# Side-chain replacements in a minibinder against a PEP-utilising enzyme mobile domain

The site on this bacterial PEP-utilising enzyme mobile domain-containing protein posed a problem of mixed chemistry. Its mostly helical surface set prolines, alanines, leucines and valines beside a tyrosine and several polar or charged side chains. A binder had to shield the nonpolar parts from water without leaving polar groups buried and unpaired.

Target sequence: MGKFFGAPPPPSDEPGVLRGAAGSAGSVRGVARVVRSLADAQRLQPGEILVTETTAPAWTPLFASAAAVVTDTGGVLSHCAVVAREYMIPAVVGTAMATAVIPDGATIEVDGAAGVVRILAD

Starting binder sequence: PGPYHYSEEDLRELSRNHRRSARDGSAEAMARILRIFFRNEGYSEEEIREMVEELIKLHRILQRRKQ

Predicted complex (target, then binder):
Amino acid sequence: MGKFFGAPPPPSDEPGVLRGAAGSAGSVRGVARVVRSLADAQRLQPGEILVTETTAPAWTPLFASAAAVVTDTGGVLSHCAVVAREYMIPAVVGTAMATAVIPDGATIEVDGAAGVVRILAD
Amino acid sequence: PGPYHYSEEDLRELSRNHRRSARDGSAEAMARILRIFFRNEGYSEEEIREMVEELIKLHRILQRRKQ
């Protein structure tokens, strides 16, 4: 009865696969950079994939450098999704646990249309 | 107001300046984007000036590494 009203997508049953909402279409493979605060934002190198808890207007400069964005929170109308579409980069939002699960520096594949992120072993 | 609380003029300006920023990393374009966002969130003009100044420093660091 007291079920998941407004709950995030269920966790994936595949190891290394995360699911969220389709924030911005496109598919890209790249190095994940887990950035938890703007104080660490300069760690993002050009063409890396930004992985963070949430974004807000102050995070816009990172979108100009990132190849894709993955967030723990947010939906298809979030600032992350809207700005990612403006920069025409893929985004998967609302994964709930991307920052906890994706190792910093890992190679990942982001499928923004499907709302899927895959952590690649090698 | 409607979704995102932006006027049509603000949406056109956001779109234009996102294209400029994506094309060549223009700091002026990024500053215009940030000002529109922060005004929509209700910050004062003095707060906006301070926040944008700091964020443009970050923007330039990130863009220098691209080039």

All structures and binding outcomes here are predictions, with no affinity measurements behind them.

The starting binder had 67 residues and three helices. Helix 1 faced target E86 and Y87, helix 2 covered target P57, A58, T60, P61 and V83, and helix 3 ran from target A58 and P61 toward Q42, P46 and S65. Each variant was built on, and compared with, the best design so far, called the working design. Replacements always refer to the binder.

## H59F

According to the prediction, H59F made the binder no better or worse at holding the target. In helix 3, phenylalanine lay against target P61 as histidine had, suggesting that the ring nitrogens were dispensable. Binder L62 lost contact with target P61, and binder R65 stopped resting against target Q42. The starting binder remained the working design.

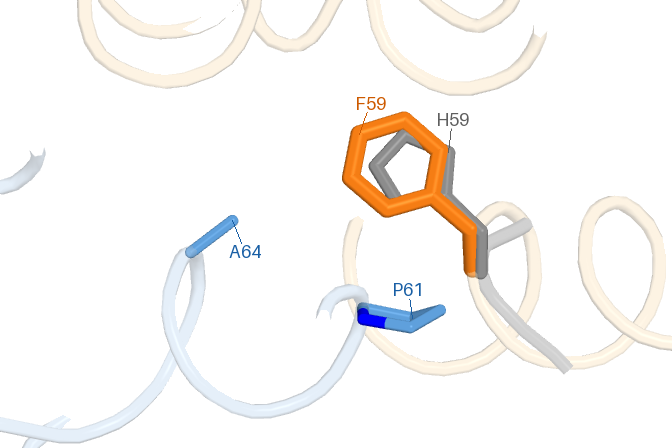
H59F is shown near target P61 and A64, with the old side chain gray, the new one orange and target residues blue. In every panel, a dashed line is a polar contact in that particular model; the text follows the consensus of the predictions, so the two can differ.

## F37H

Per the model, F37H probably impaired recognition of the target. In helix 2, phenylalanine had spanned target P57, T60 and V83, whereas histidine reached only P57. Binder E41 also lost its contact with that proline. A smaller, more polar ring was presumably a poorer cover for this largely nonpolar patch, and F37 was retained.

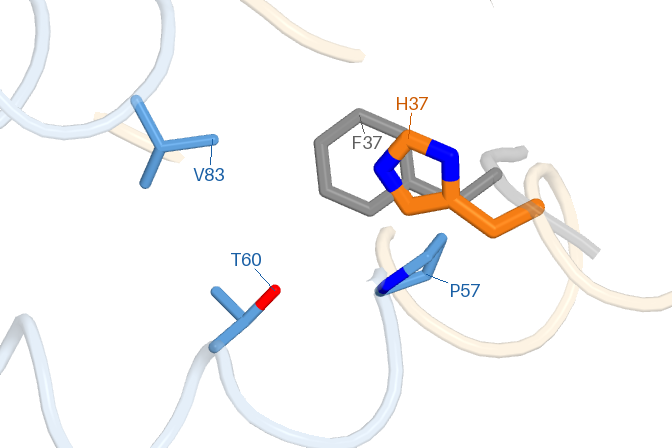
F37H is shown with target P57, T60 and V83.

## E41I

In silico, the E41I variant's affinity declined relative to the working design. Isoleucine touched target P57 from helix 2, as glutamate had, but binder F38 lost contact with P57 and binder R65 no longer lay against target Q42. The branched side chain may have disturbed neighbouring packing. The replacement was dropped.

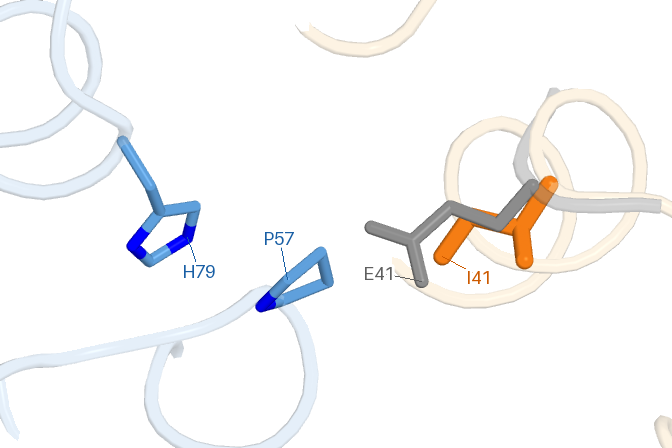
E41I is shown with target P57 and H79.

## E41Q/R65A

The prediction was that E41Q/R65A made the binder worse at holding the target. Glutamine preserved the contact with target P57. In helix 3, arginine had hydrogen-bonded to the backbone of target Q42 and rested against Q42 and P46, while alanine kept only the P46 contact. Losing that bond was a plausible cause, but removing the charge at binder position 41 could also have mattered. Neither replacement was kept.

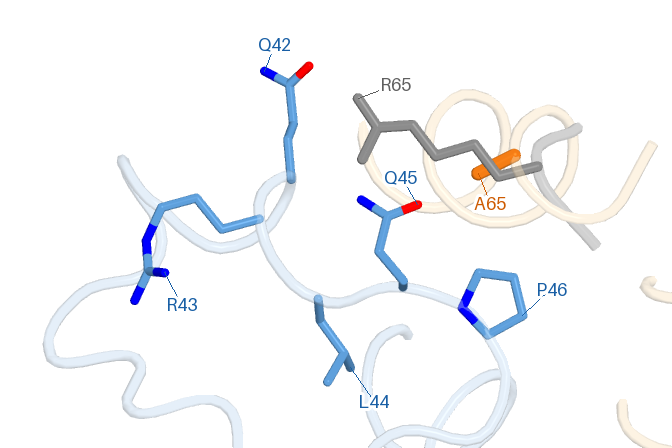
R65A is shown with target Q42, R43, L44, Q45 and P46.

## Y4F

Per the model, Y4F probably left recognition of the target intact. Neither ring made a steady target contact from this loop near the binder's N-terminus, so the hydroxyl appeared to contribute little here. The working design kept Y4.

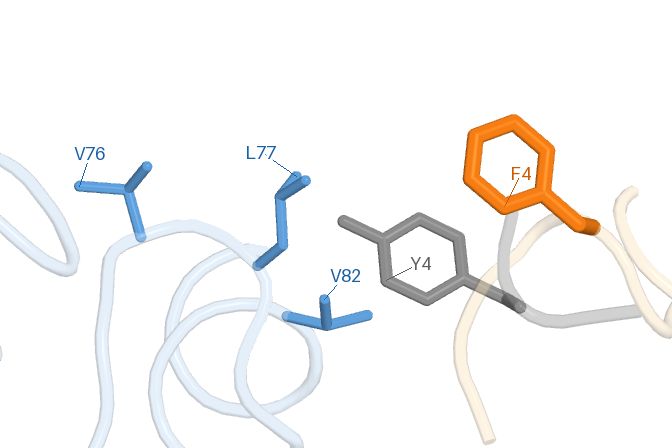
Y4F is shown near target V76, L77 and V82.

## H59W/K66T

In silico, the H59W/K66T variant's affinity fell far below that of the working design, and the complex could not be modelled with confidence. Histidine had touched target P61, while lysine, at the end of helix 3, had contacted target P46 and S65 and hydrogen-bonded to the backbone of A64. Tryptophan may have been too bulky, or threonine too short to reach, but the two effects could not be separated. Both were discarded.

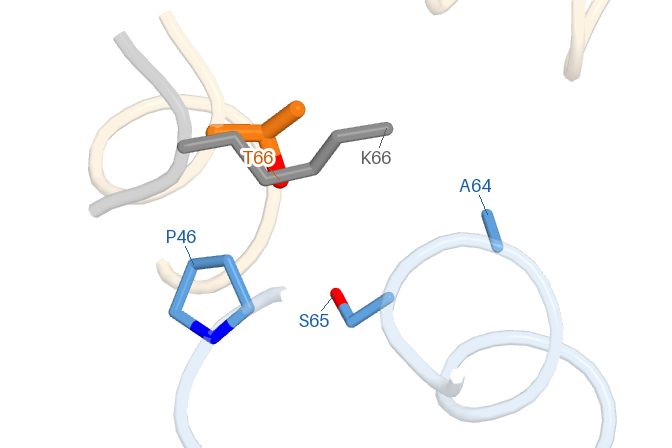
K66T is shown with target P46, A64 and S65.

## H18G/S21A

According to the prediction, H18G/S21A made the binder much worse at holding the target. In helix 1, histidine had lain against target E86 and Y87, and serine had both touched and hydrogen-bonded to Y87. Glycine only grazed Y87, and alanine only grazed A64 and Y87. Although binder L58 gained a contact with target P61, the pair probably weakened helix 1's grip, and glycine may also have destabilised the helix. The variant was set aside.

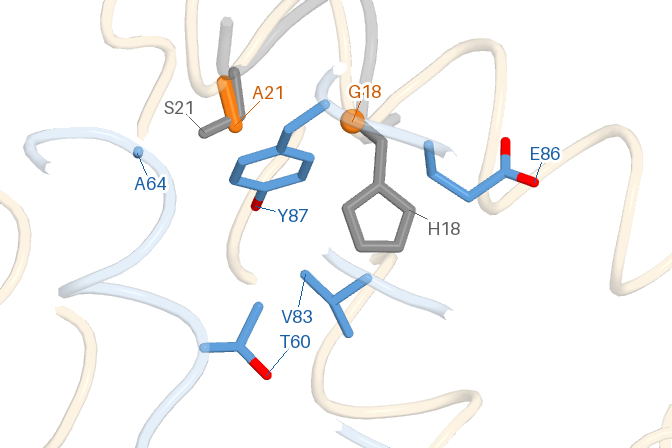
H18G/S21A is shown with target T60, A64, V83, E86 and Y87.

## I33V/H59Y

Per the model, I33V/H59Y probably neither enhanced nor impaired recognition of the target. In helix 2, isoleucine had only brushed target T60 and Y87, and valine brushed T60 alone. Tyrosine maintained the contact with target P61, again suggesting tolerance for a single aromatic ring. Binder H18 gained a hydrogen bond to target Y87, but the working design was unchanged.

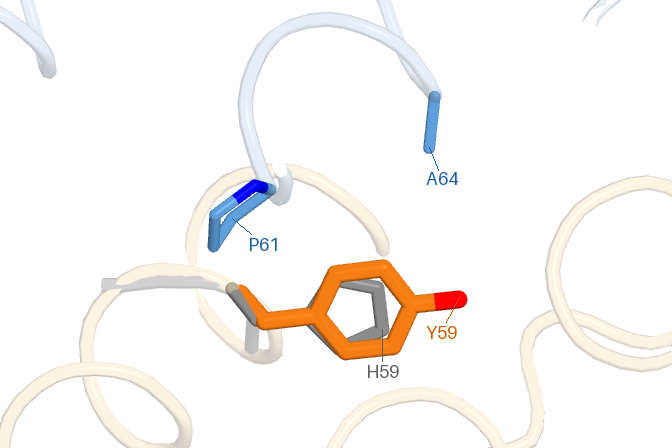
H59Y is shown with target P61 and A64.

## Y4W/E41Y

In silico, the Y4W/E41Y variant's affinity dropped below that of the working design. Where Y4 had made no steady contact, tryptophan hydrogen-bonded to the backbone of target L77 and lay against S78, H79 and V82. Tyrosine at binder position 41 still touched target P57. These contacts did not explain the decline, although every variant lacking E41 had so far fared worse. Neither replacement was adopted.

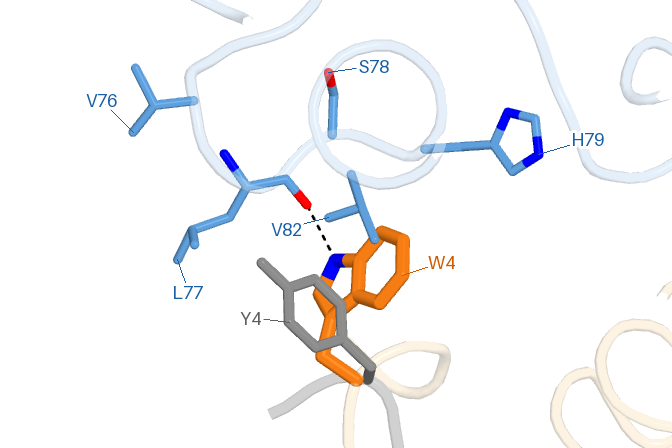
Y4W is shown with target V76, L77, S78, H79 and V82.

## F37M/H59F

According to the prediction, F37M/H59F made the binder better at holding the target. Methionine kept the contact with target P57 and exchanged T60 and V83 for H79, while F59 met target P61 as histidine had. Binder S21 stopped resting against target Y87 but kept its hydrogen bond. Since H59F alone had been neutral, the gain probably came from methionine, at least alongside F59. Its flexible, nonpolar chain may have fitted this patch better than either ring. This variant became the working design.

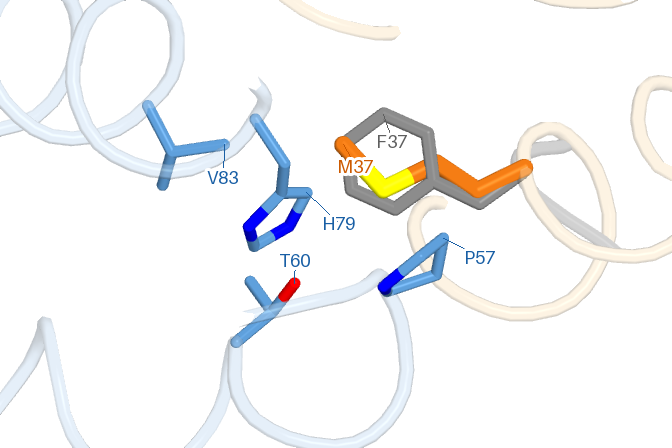
F37M is shown with target P57, T60, H79 and V83.

## I56L

Per the model, I56L probably left recognition of the target as it was. Neither isomer made a steady target contact from this position in helix 3, consistent with a conservative change outside the interface. I56 was retained.

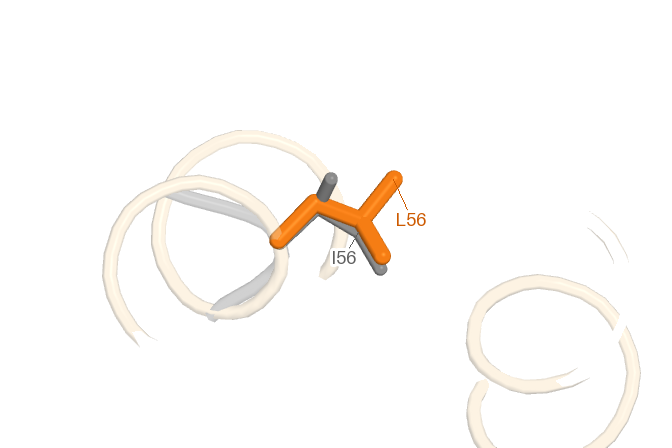
I56L is shown with no target residue close enough to be drawn.

## F38L/E41Y

In silico, the F38L/E41Y variant's affinity declined relative to the working design. In helix 2, phenylalanine had covered target P57 and A58, but leucine reached only P57. Tyrosine preserved glutamate's contact with P57, and binder L34 gained one with target P61. Either the reduced coverage of A58 or the loss of glutamate could have been responsible. The pair was not carried forward.

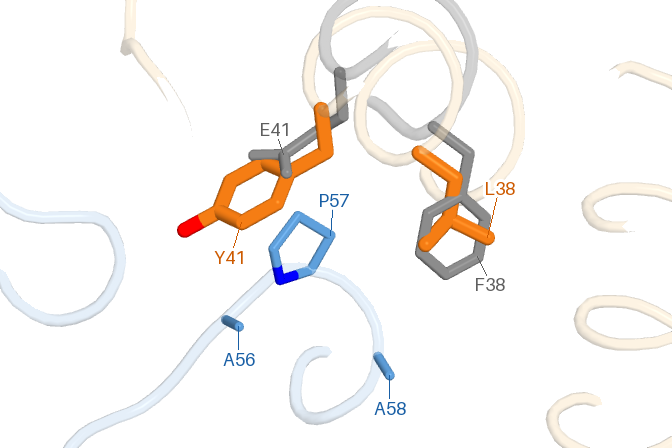
F38L/E41Y is shown with target A56, P57 and A58.

## S21V

According to the prediction, S21V made the binder far better at holding the target. Serine's hydrogen bond to target Y87 gave way to nonpolar contact between valine and that tyrosine. Binder H18 now hydrogen-bonded to Y87, and binder L34 reached target P61. Valine probably covered the aromatic ring better while histidine satisfied the tyrosine's need for a polar partner. S21V joined F37M/H59F in the working design.

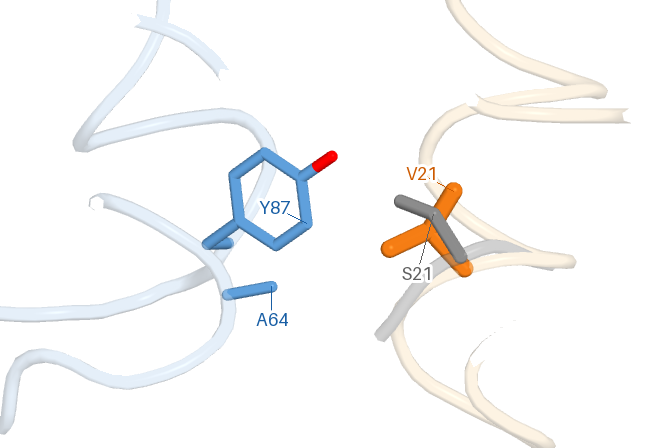
S21V is shown with target A64 and Y87.

## M37R/I61T

Per the model, M37R/I61T probably impaired recognition of the target severely. Arginine kept methionine's contact with target P57 but lost H79. In helix 3, threonine scarcely reached target Q42, against which isoleucine had rested. Binder Y4, which in the working design now touched target H79 and V82, lost both contacts. Each replacement put a polar group where a nonpolar one had served, so either may have contributed. Both were dropped.

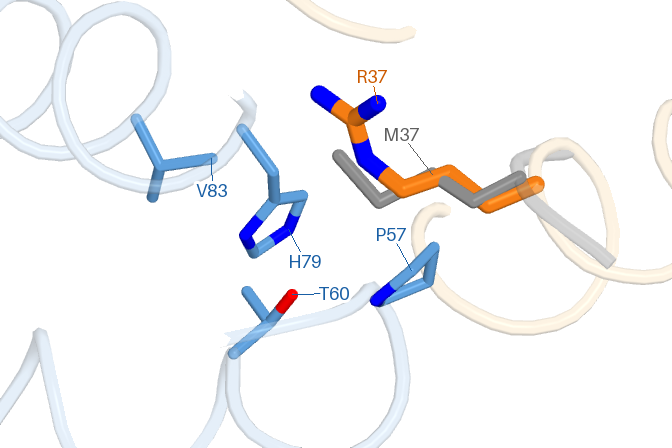
M37R is shown with target P57, T60, H79 and V83.

## H18N

In silico, the H18N variant's affinity fell steeply relative to the working design. Asparagine nevertheless reproduced histidine's contacts with target E86 and Y87, including the hydrogen bond to Y87, and only the contact between binder A22 and Y87 disappeared. This hardly explained so large a decline. The broader histidine ring, or its better compatibility with a helix, may have mattered. H18 was retained.

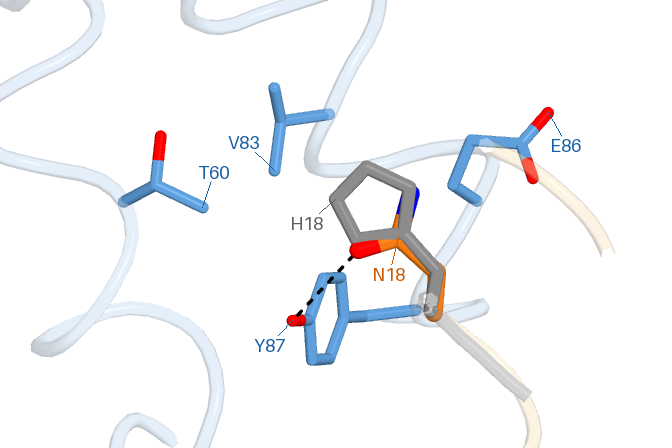
H18N is shown with target T60, V83, E86 and Y87.

## I61V/L62Y

The prediction was that I61V/L62Y made the binder much worse at holding the target. Valine lost isoleucine's contact with target Q42. Tyrosine kept the binder leucine's contact with target L62 and added a hydrogen bond to the backbone of target A41, but binder L58 lost contact with A41. The shorter valine, the bulkier tyrosine or both may have unsettled helix 3. Neither was kept.

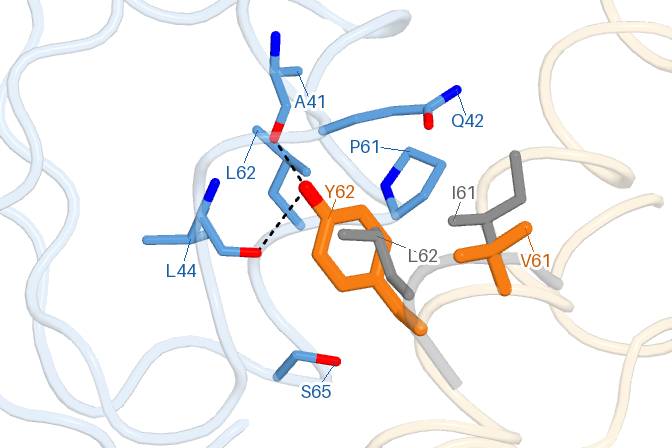
I61V/L62Y is shown with target A41, Q42, L44, P61, L62 and S65.

## The best design and the target's preferences

The best design carried S21V/F37M/H59F. It was predicted to bind far better than the starting binder, and its interface was modelled with confidence.

Final binder sequence: PGPYHYSEEDLRELSRNHRRVARDGSAEAMARILRIMFRNEGYSEEEIREMVEELIKLFRILQRRKQ

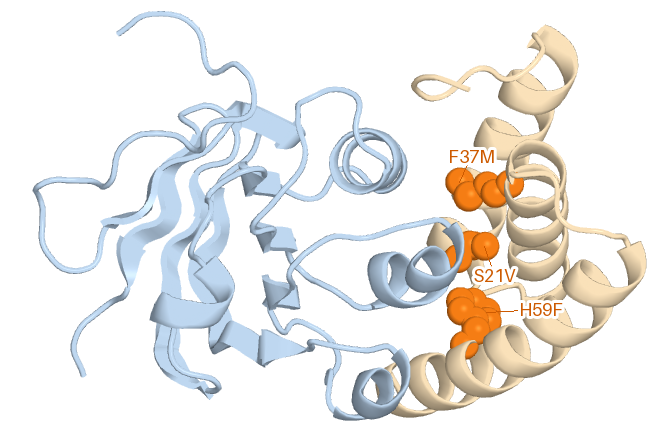
The whole final complex is shown with the target pale blue, the binder pale orange and the side chains that differ from the start as orange spheres.

At target Y87, the predictions favored a compact nonpolar valine at binder position 21 beside a hydrogen-bonding histidine at 18. Between target P57 and H79, they favored a flexible, nonpolar methionine at binder position 37. Glutamate was preferred at binder position 41, for unclear reasons, while position 59 accepted histidine, phenylalanine or tyrosine against target P61.

Paired replacements gave less certain support for keeping the binder's aromatic F38 over target P57 and A58, its aliphatic I61 and L62 against target Q42 and L62, and its long R65 and K66 within hydrogen-bonding reach of the target backbone. Binder A22, M30, L34, L55 and L58 supplied further nonpolar contacts but were never varied.

The predictions argued against polar side chains at binder position 37, smaller ones at 18 and, more tentatively, shortening the contact residues of helix 3. Extra hydrogen bonds did not by themselves signal improvement, and the modelled gains came from nonpolar side chains that appeared to fit the target more closely.